# Mutations in a minibinder against a PadR-family regulator

The target is a PadR-family DNA-binding transcriptional regulator from Bacillales.

Target sequence: MDKEMMKGNIDLILLSLVADRDLYGYEMTKKLKSLSDEAYNMSEGTLYPALKRMERKGWVTSYWSAPEGERRKKYYAITEEGGSELERKRKDWASLHDLLDKAGRAYDT

Starting binder sequence: MSEEERALRSEEFQEFRQEVLQEVQRRLQQGPSAEDLALLQALKAAAESGNDEEFLQAYKRYFE

All structures here are computed rather than measured, and every effect on binding is a prediction drawn from the modelled interface.

1. What follows from mutating binder Arg26 to Asp in helix 2? Predicted binding is about the same, so the starting design remains the parent sequence. Arg26 lies near the target's Arg72, another positive charge, while Asp26 makes no lasting contact. The repulsion removed here apparently costs little.

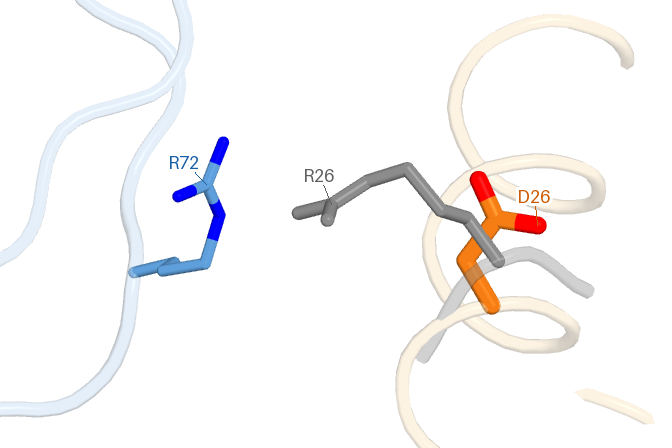
Arg26 to Asp near target Arg72, with the old side chain gray, the new one orange and target residues blue. Only one of the repeated predictions is pictured each time, with dashes for its possible hydrogen bonds; the text goes by what most predictions agree on, which may be fewer bonds.

2. How does the binder fare with Glu3 to Trp in helix 1 and Phe16 to Met in helix 2? It is predicted to bind more weakly, and neither mutation is kept. In the parent sequence, Glu3 forms a salt bridge with target Lys7 and Phe16 rests against target Tyr48. The variant cannot be placed reliably on the target. Losing either the charge pair or the aromatic contact could be responsible.

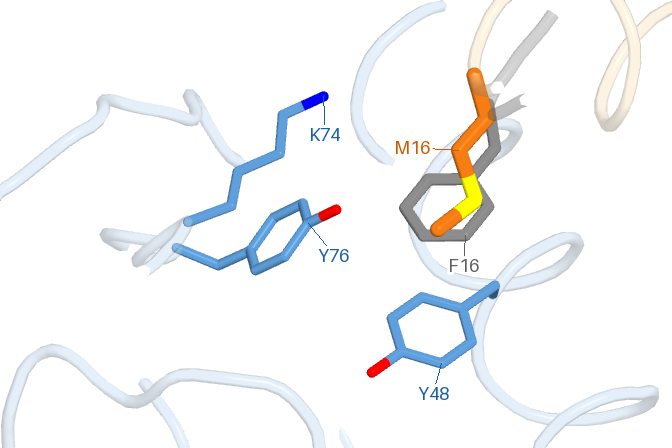
Phe16 to Met, with target Tyr48, Lys74 and Tyr76.

3. What is the effect of Glu12 to Asn in helix 2? The mutation is computed to be neutral and is not adopted. Both side chains lie against target Pro49, Lys52 and Arg53, and a hydrogen bond replaces the salt bridge to target Arg56. An uncharged polar group seems to serve about as well here.

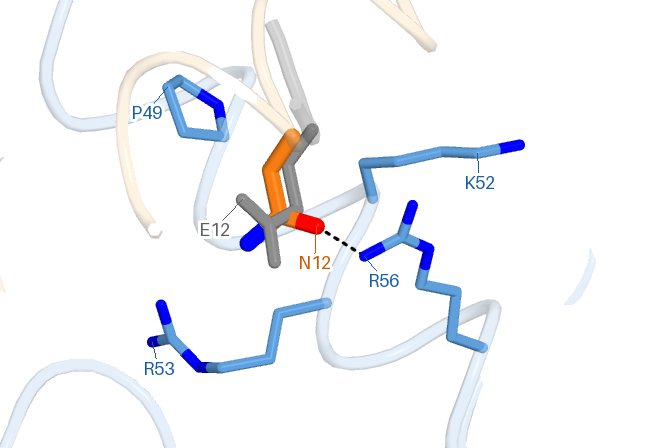
Glu12 to Asn among target Pro49, Lys52, Arg53 and Arg56.

4. What does Phe16 to Asn do? It is expected to hurt greatly, and the parent sequence stands. Phe16 meets the ring of target Tyr48, whereas the variant has no dependable modelled position. Since this mutation comes alone, it suggests that a small polar amide cannot replace the broad nonpolar surface of the ring.

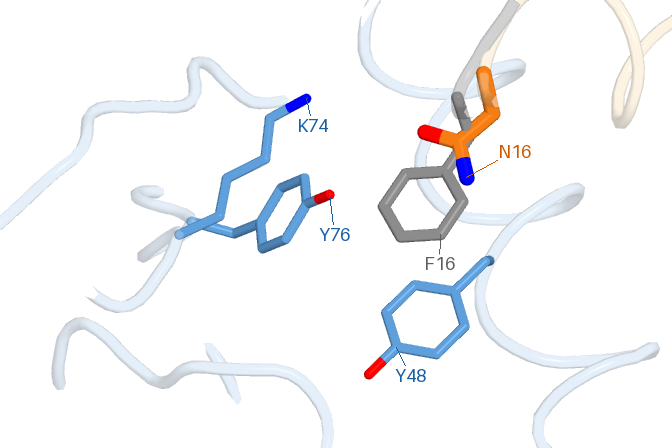
Phe16 to Asn, with target Tyr48, Lys74 and Tyr76.

5. How does Tyr59 to Phe in helix 4 compare? The variant is predicted to bind more tightly and becomes the parent sequence. Either ring sits against target Tyr48, so the site may simply suit a ring with no hydroxyl to bury. Elsewhere, binder Phe16 gains contact with target Lys74, while binder Glu3 loses both its salt bridge to target Lys7 and its closeness to the like-charged target Glu4.

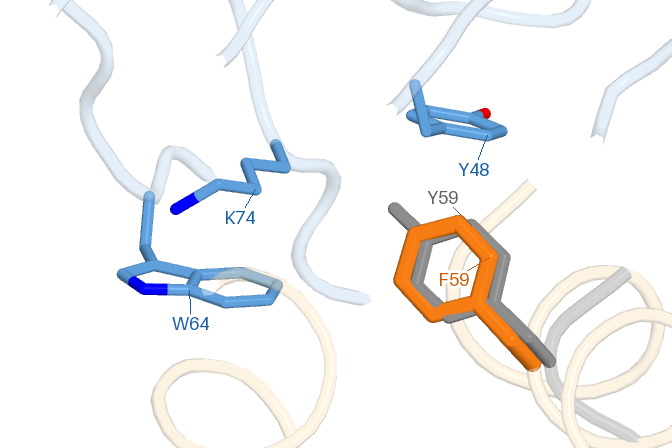
Tyr59 to Phe beside target Tyr48, Trp64 and Lys74.

6. What happens with Ala34 to Pro in helix 3? Little change in binding is expected, and Ala34 stays. Neither residue keeps in contact with the target. Proline often disrupts helices, but this spot appears to tolerate it.

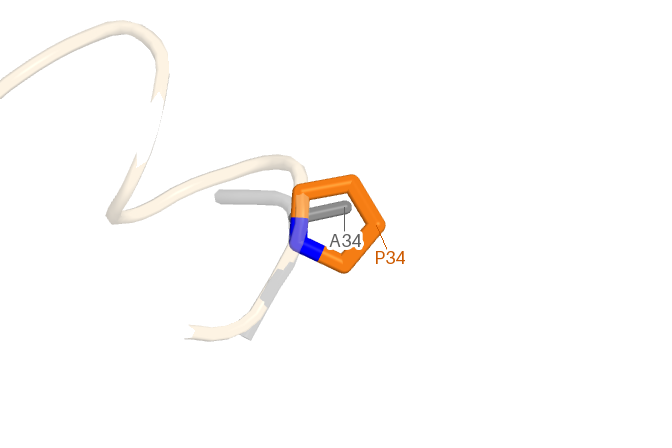
Ala34 to Pro, with no target residue near enough to draw.

7. What comes of Arg9 to Lys in helix 1? Predicted binding holds level, and the mutation is set aside. Arg9 only grazes target Pro49, and Lys9 has no consistent partner, so little seems to be at stake. The salt bridge from binder Glu3 to target Lys7 returns without evident benefit.

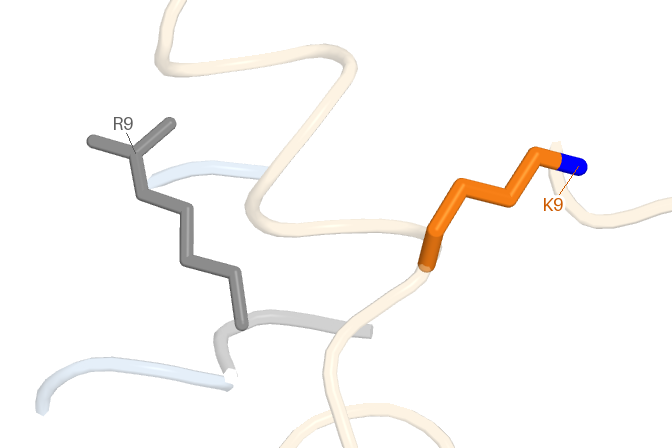
Arg9 to Lys with the binders overlaid and no target residue close enough to show.

8. What do Glu4 to Leu in helix 1 and Gln25 to Arg in helix 2 do together? They are computed to make little difference, and the parent sequence is retained. Neither original residue engages the target steadily, nor does Arg25, and Leu4 merely brushes target Ser43 and Gly45. Binder Glu3 regains its bridge to target Lys7, while binder Glu64 loses a hydrogen bond to the backbone of target Tyr26. These changes may be minor or may cancel.

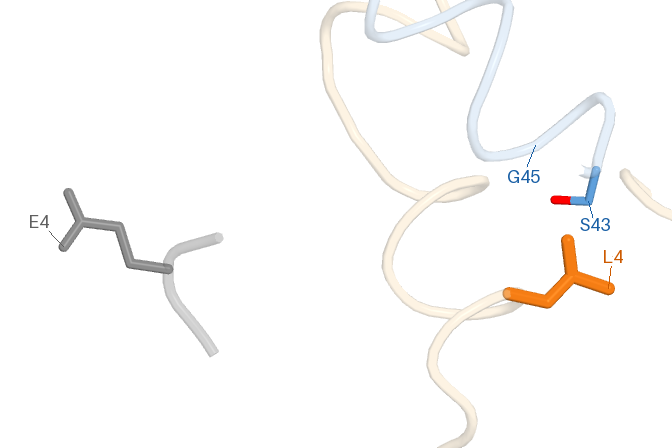
Glu4 to Leu in overlaid binders, near target Ser43 and Gly45.

9. How does Lys60 to Arg in helix 4 turn out? It is expected neither to help nor to hurt, so Lys60 remains. Each side chain lies along target Glu44 and forms a salt bridge with it, suggesting that either positive group will do. Binder Glu3 again pairs with target Lys7, and binder Arg27 comes near the like charge of target Arg72.

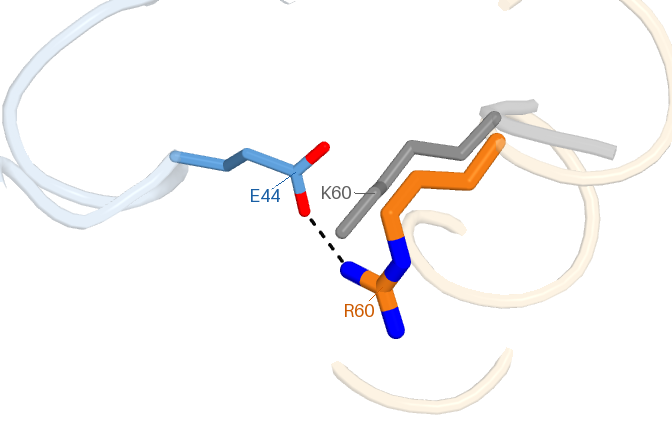
Lys60 to Arg beside target Glu44.

10. What is the result of Glu19 to His in helix 2? The mutation is computed to be strongly unfavorable and is discarded. Glu19 forms salt bridges with target Lys52 and Lys74, despite the nearby negative charge of target Glu55. With His19, the binder's placement becomes uncertain. A mostly uncharged histidine probably cannot replace the acid's attraction to those lysines.

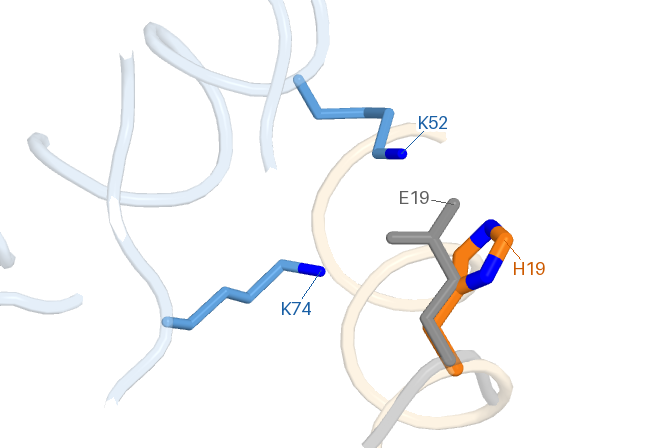
Glu19 to His in overlaid binders, with target Lys52 and Lys74.

11. What about Arg9 to Phe together with Glu64 to Phe at the binder's C-terminus? The pair is expected to hurt and is not carried forward. Position 9 loses only its faint touch on target Pro49. Glu64 nestles against target Tyr24 and Tyr26 and hydrogen-bonds to target Tyr48 and the Tyr26 backbone, whereas Phe64 contacts target Tyr26 and Glu44 without those bonds. Their loss may outweigh a new backbone hydrogen bond between binder Tyr62 and target Arg71, though neither mutation is tested alone.

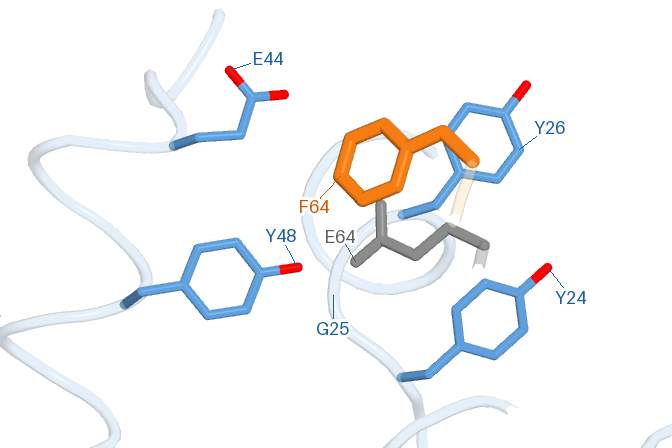
Glu64 to Phe among target Tyr24, Gly25, Tyr26, Glu44 and Tyr48.

12. What does Glu11 to Asp in helix 2 bring? Computed binding is essentially unchanged, and the parent sequence stays. Both acids make only marginal contact with target Arg56, which may be why their length matters little. Binder Glu3 once more bridges to target Lys7 to no clear effect.

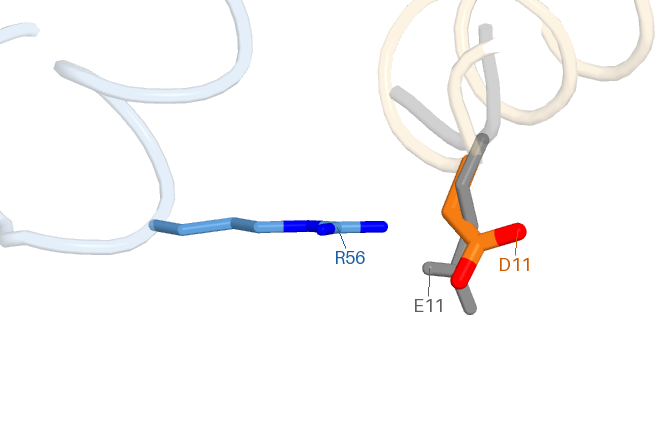
Glu11 to Asp near target Arg56.

13. How does the binder respond to Phe13 to Pro in helix 2? It is predicted to bind far more weakly, so Phe13 is kept. Proline still touches target Pro49, as phenylalanine does, but binder Glu12 no longer rests against target Arg56 and binder Glu15 loses a salt bridge to target Lys52. Proline is smaller and lacks a backbone NH, so it may cover less surface or distort this stretch of helix.

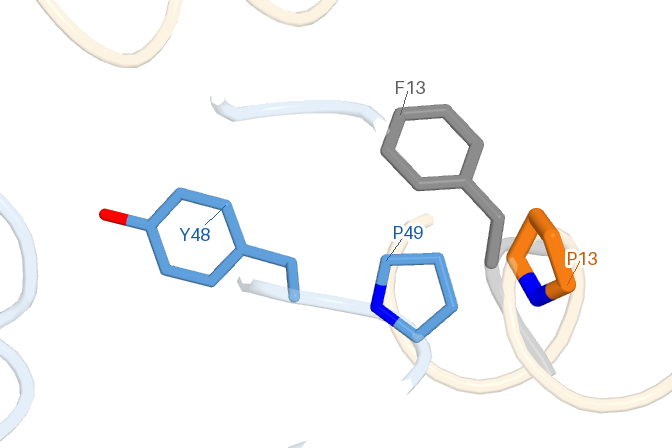
Phe13 to Pro beside target Tyr48 and Pro49.

14. What follows from Phe16 to Gln combined with Leu39 to Glu in helix 3? The combination is computed to be highly unfavorable and is dropped. In the parent sequence, Phe16 contacts target Tyr48 and Lys74, and Leu39 just reaches target Arg71. The variant's modelled position is too uncertain to assign contacts. Loss of the ring would fit the other Phe16 trials, but Glu39 may contribute.

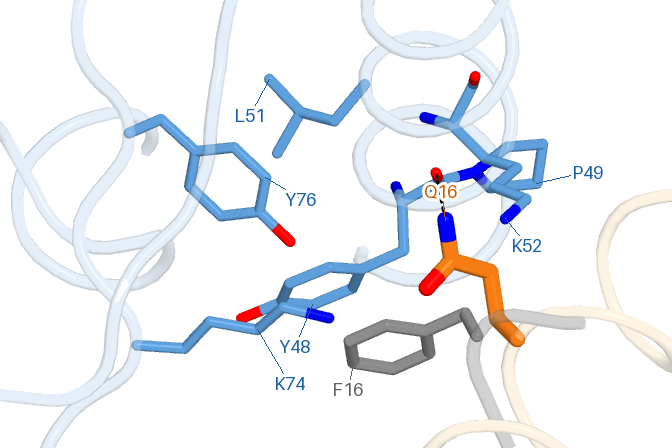
Phe16 to Gln, with target Tyr48, Pro49, Leu51, Lys52, Lys74 and Tyr76.

15. What is the joint effect of Glu11 to Tyr and Glu19 to Arg? Much weaker binding is predicted, and neither is retained. The variant finds no convincing placement. Glu11 has only a glancing contact with target Arg56 to lose, while Arg19 puts a positive charge where Glu19 pairs with target Lys52 and Lys74. That reversal is the likelier cause, in keeping with trial 10, although it is not isolated.

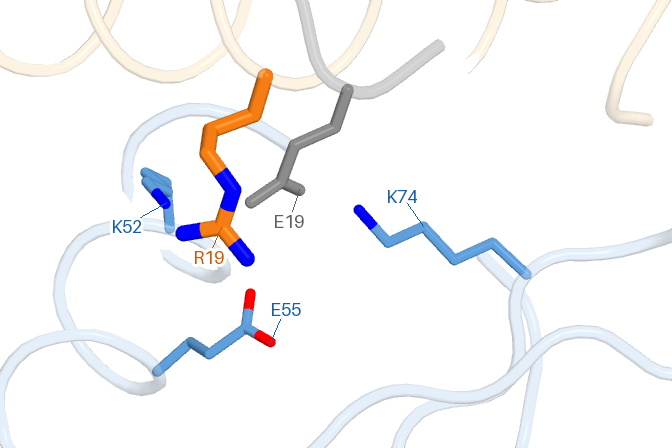
Glu19 to Arg near target Lys52, Glu55 and Lys74.

16. How do Arg27 to Ala in helix 2 and Phe63 to Tyr in helix 4 fare? This variant is predicted to bind far more tightly and becomes the parent sequence. Ala27 gives up the light contact of Arg27 with target Arg72. Phe63 lies against target Trp64 and Arg72, whereas Tyr63 lies against Trp64 and Lys74 and shares a backbone-to-backbone hydrogen bond with that lysine. The binder also shifts: its Ala7 and Phe13 reach target Gly45, and its Glu12 trades packing against target Lys52, Arg53 and Arg56 for a salt bridge to Arg53. The new hydrogen bond, reduced repulsion near Arg72 and the altered fit may all contribute, and neither mutation can be credited alone.

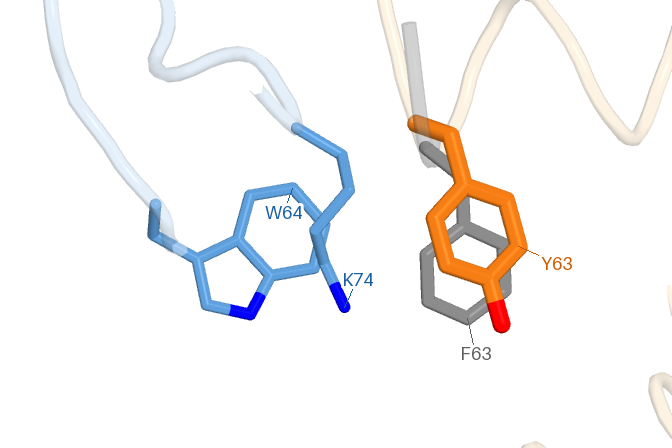
Phe63 to Tyr in overlaid binders, with target Trp64 and Lys74.

The best design overall carries Arg27 to Ala, Tyr59 to Phe and Phe63 to Tyr. It is predicted to bind far more tightly than the starting design, through a confidently modelled interface.

Final binder sequence: MSEEERALRSEEFQEFRQEVLQEVQRALQQGPSAEDLALLQALKAAAESGNDEEFLQAFKRYYE

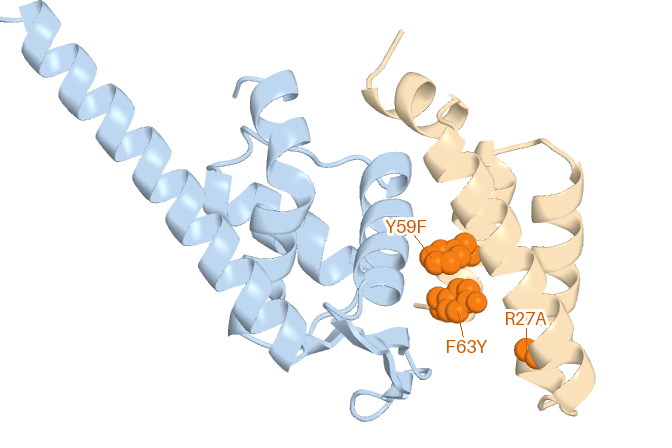
The whole final complex, with the target pale blue, the binder pale orange and side chains that differ from the start as orange spheres.

Against this target, the predictions favor an aromatic core supplied by binder helices 2 and 4. In the best design, Phe13 covers target Gly45 and Pro49, Phe16 meets target Tyr48, Pro49 and Lys52, and Phe59, preferred over tyrosine, also meets Tyr48. Binder Tyr63, favored in combination with Ala27, sits against target Trp64 and Lys74.

Around that core, the predictions favor acids facing the target's basic residues, most clearly at binder position 19. After the shift, Glu19 pairs with target Arg56, binder Glu23 with target Lys52, and binder Glu35 and Asp36 with target Arg71. Binder Glu64 hydrogen-bonds to target Tyr48 and the backbone of Gly25 and Tyr26. In the earlier pose, binder position 60 accepts lysine or arginine opposite target Glu44, and position 12 accepts glutamate or asparagine.

The predictions argue against replacing the binder's Phe16 with a polar side chain, putting proline at position 13 or giving up the acid at 19, and less certainly against phenylalanine at 64. They show little to gain from the single mutations tried at the peripheral binder positions 9, 11, 26 and 34.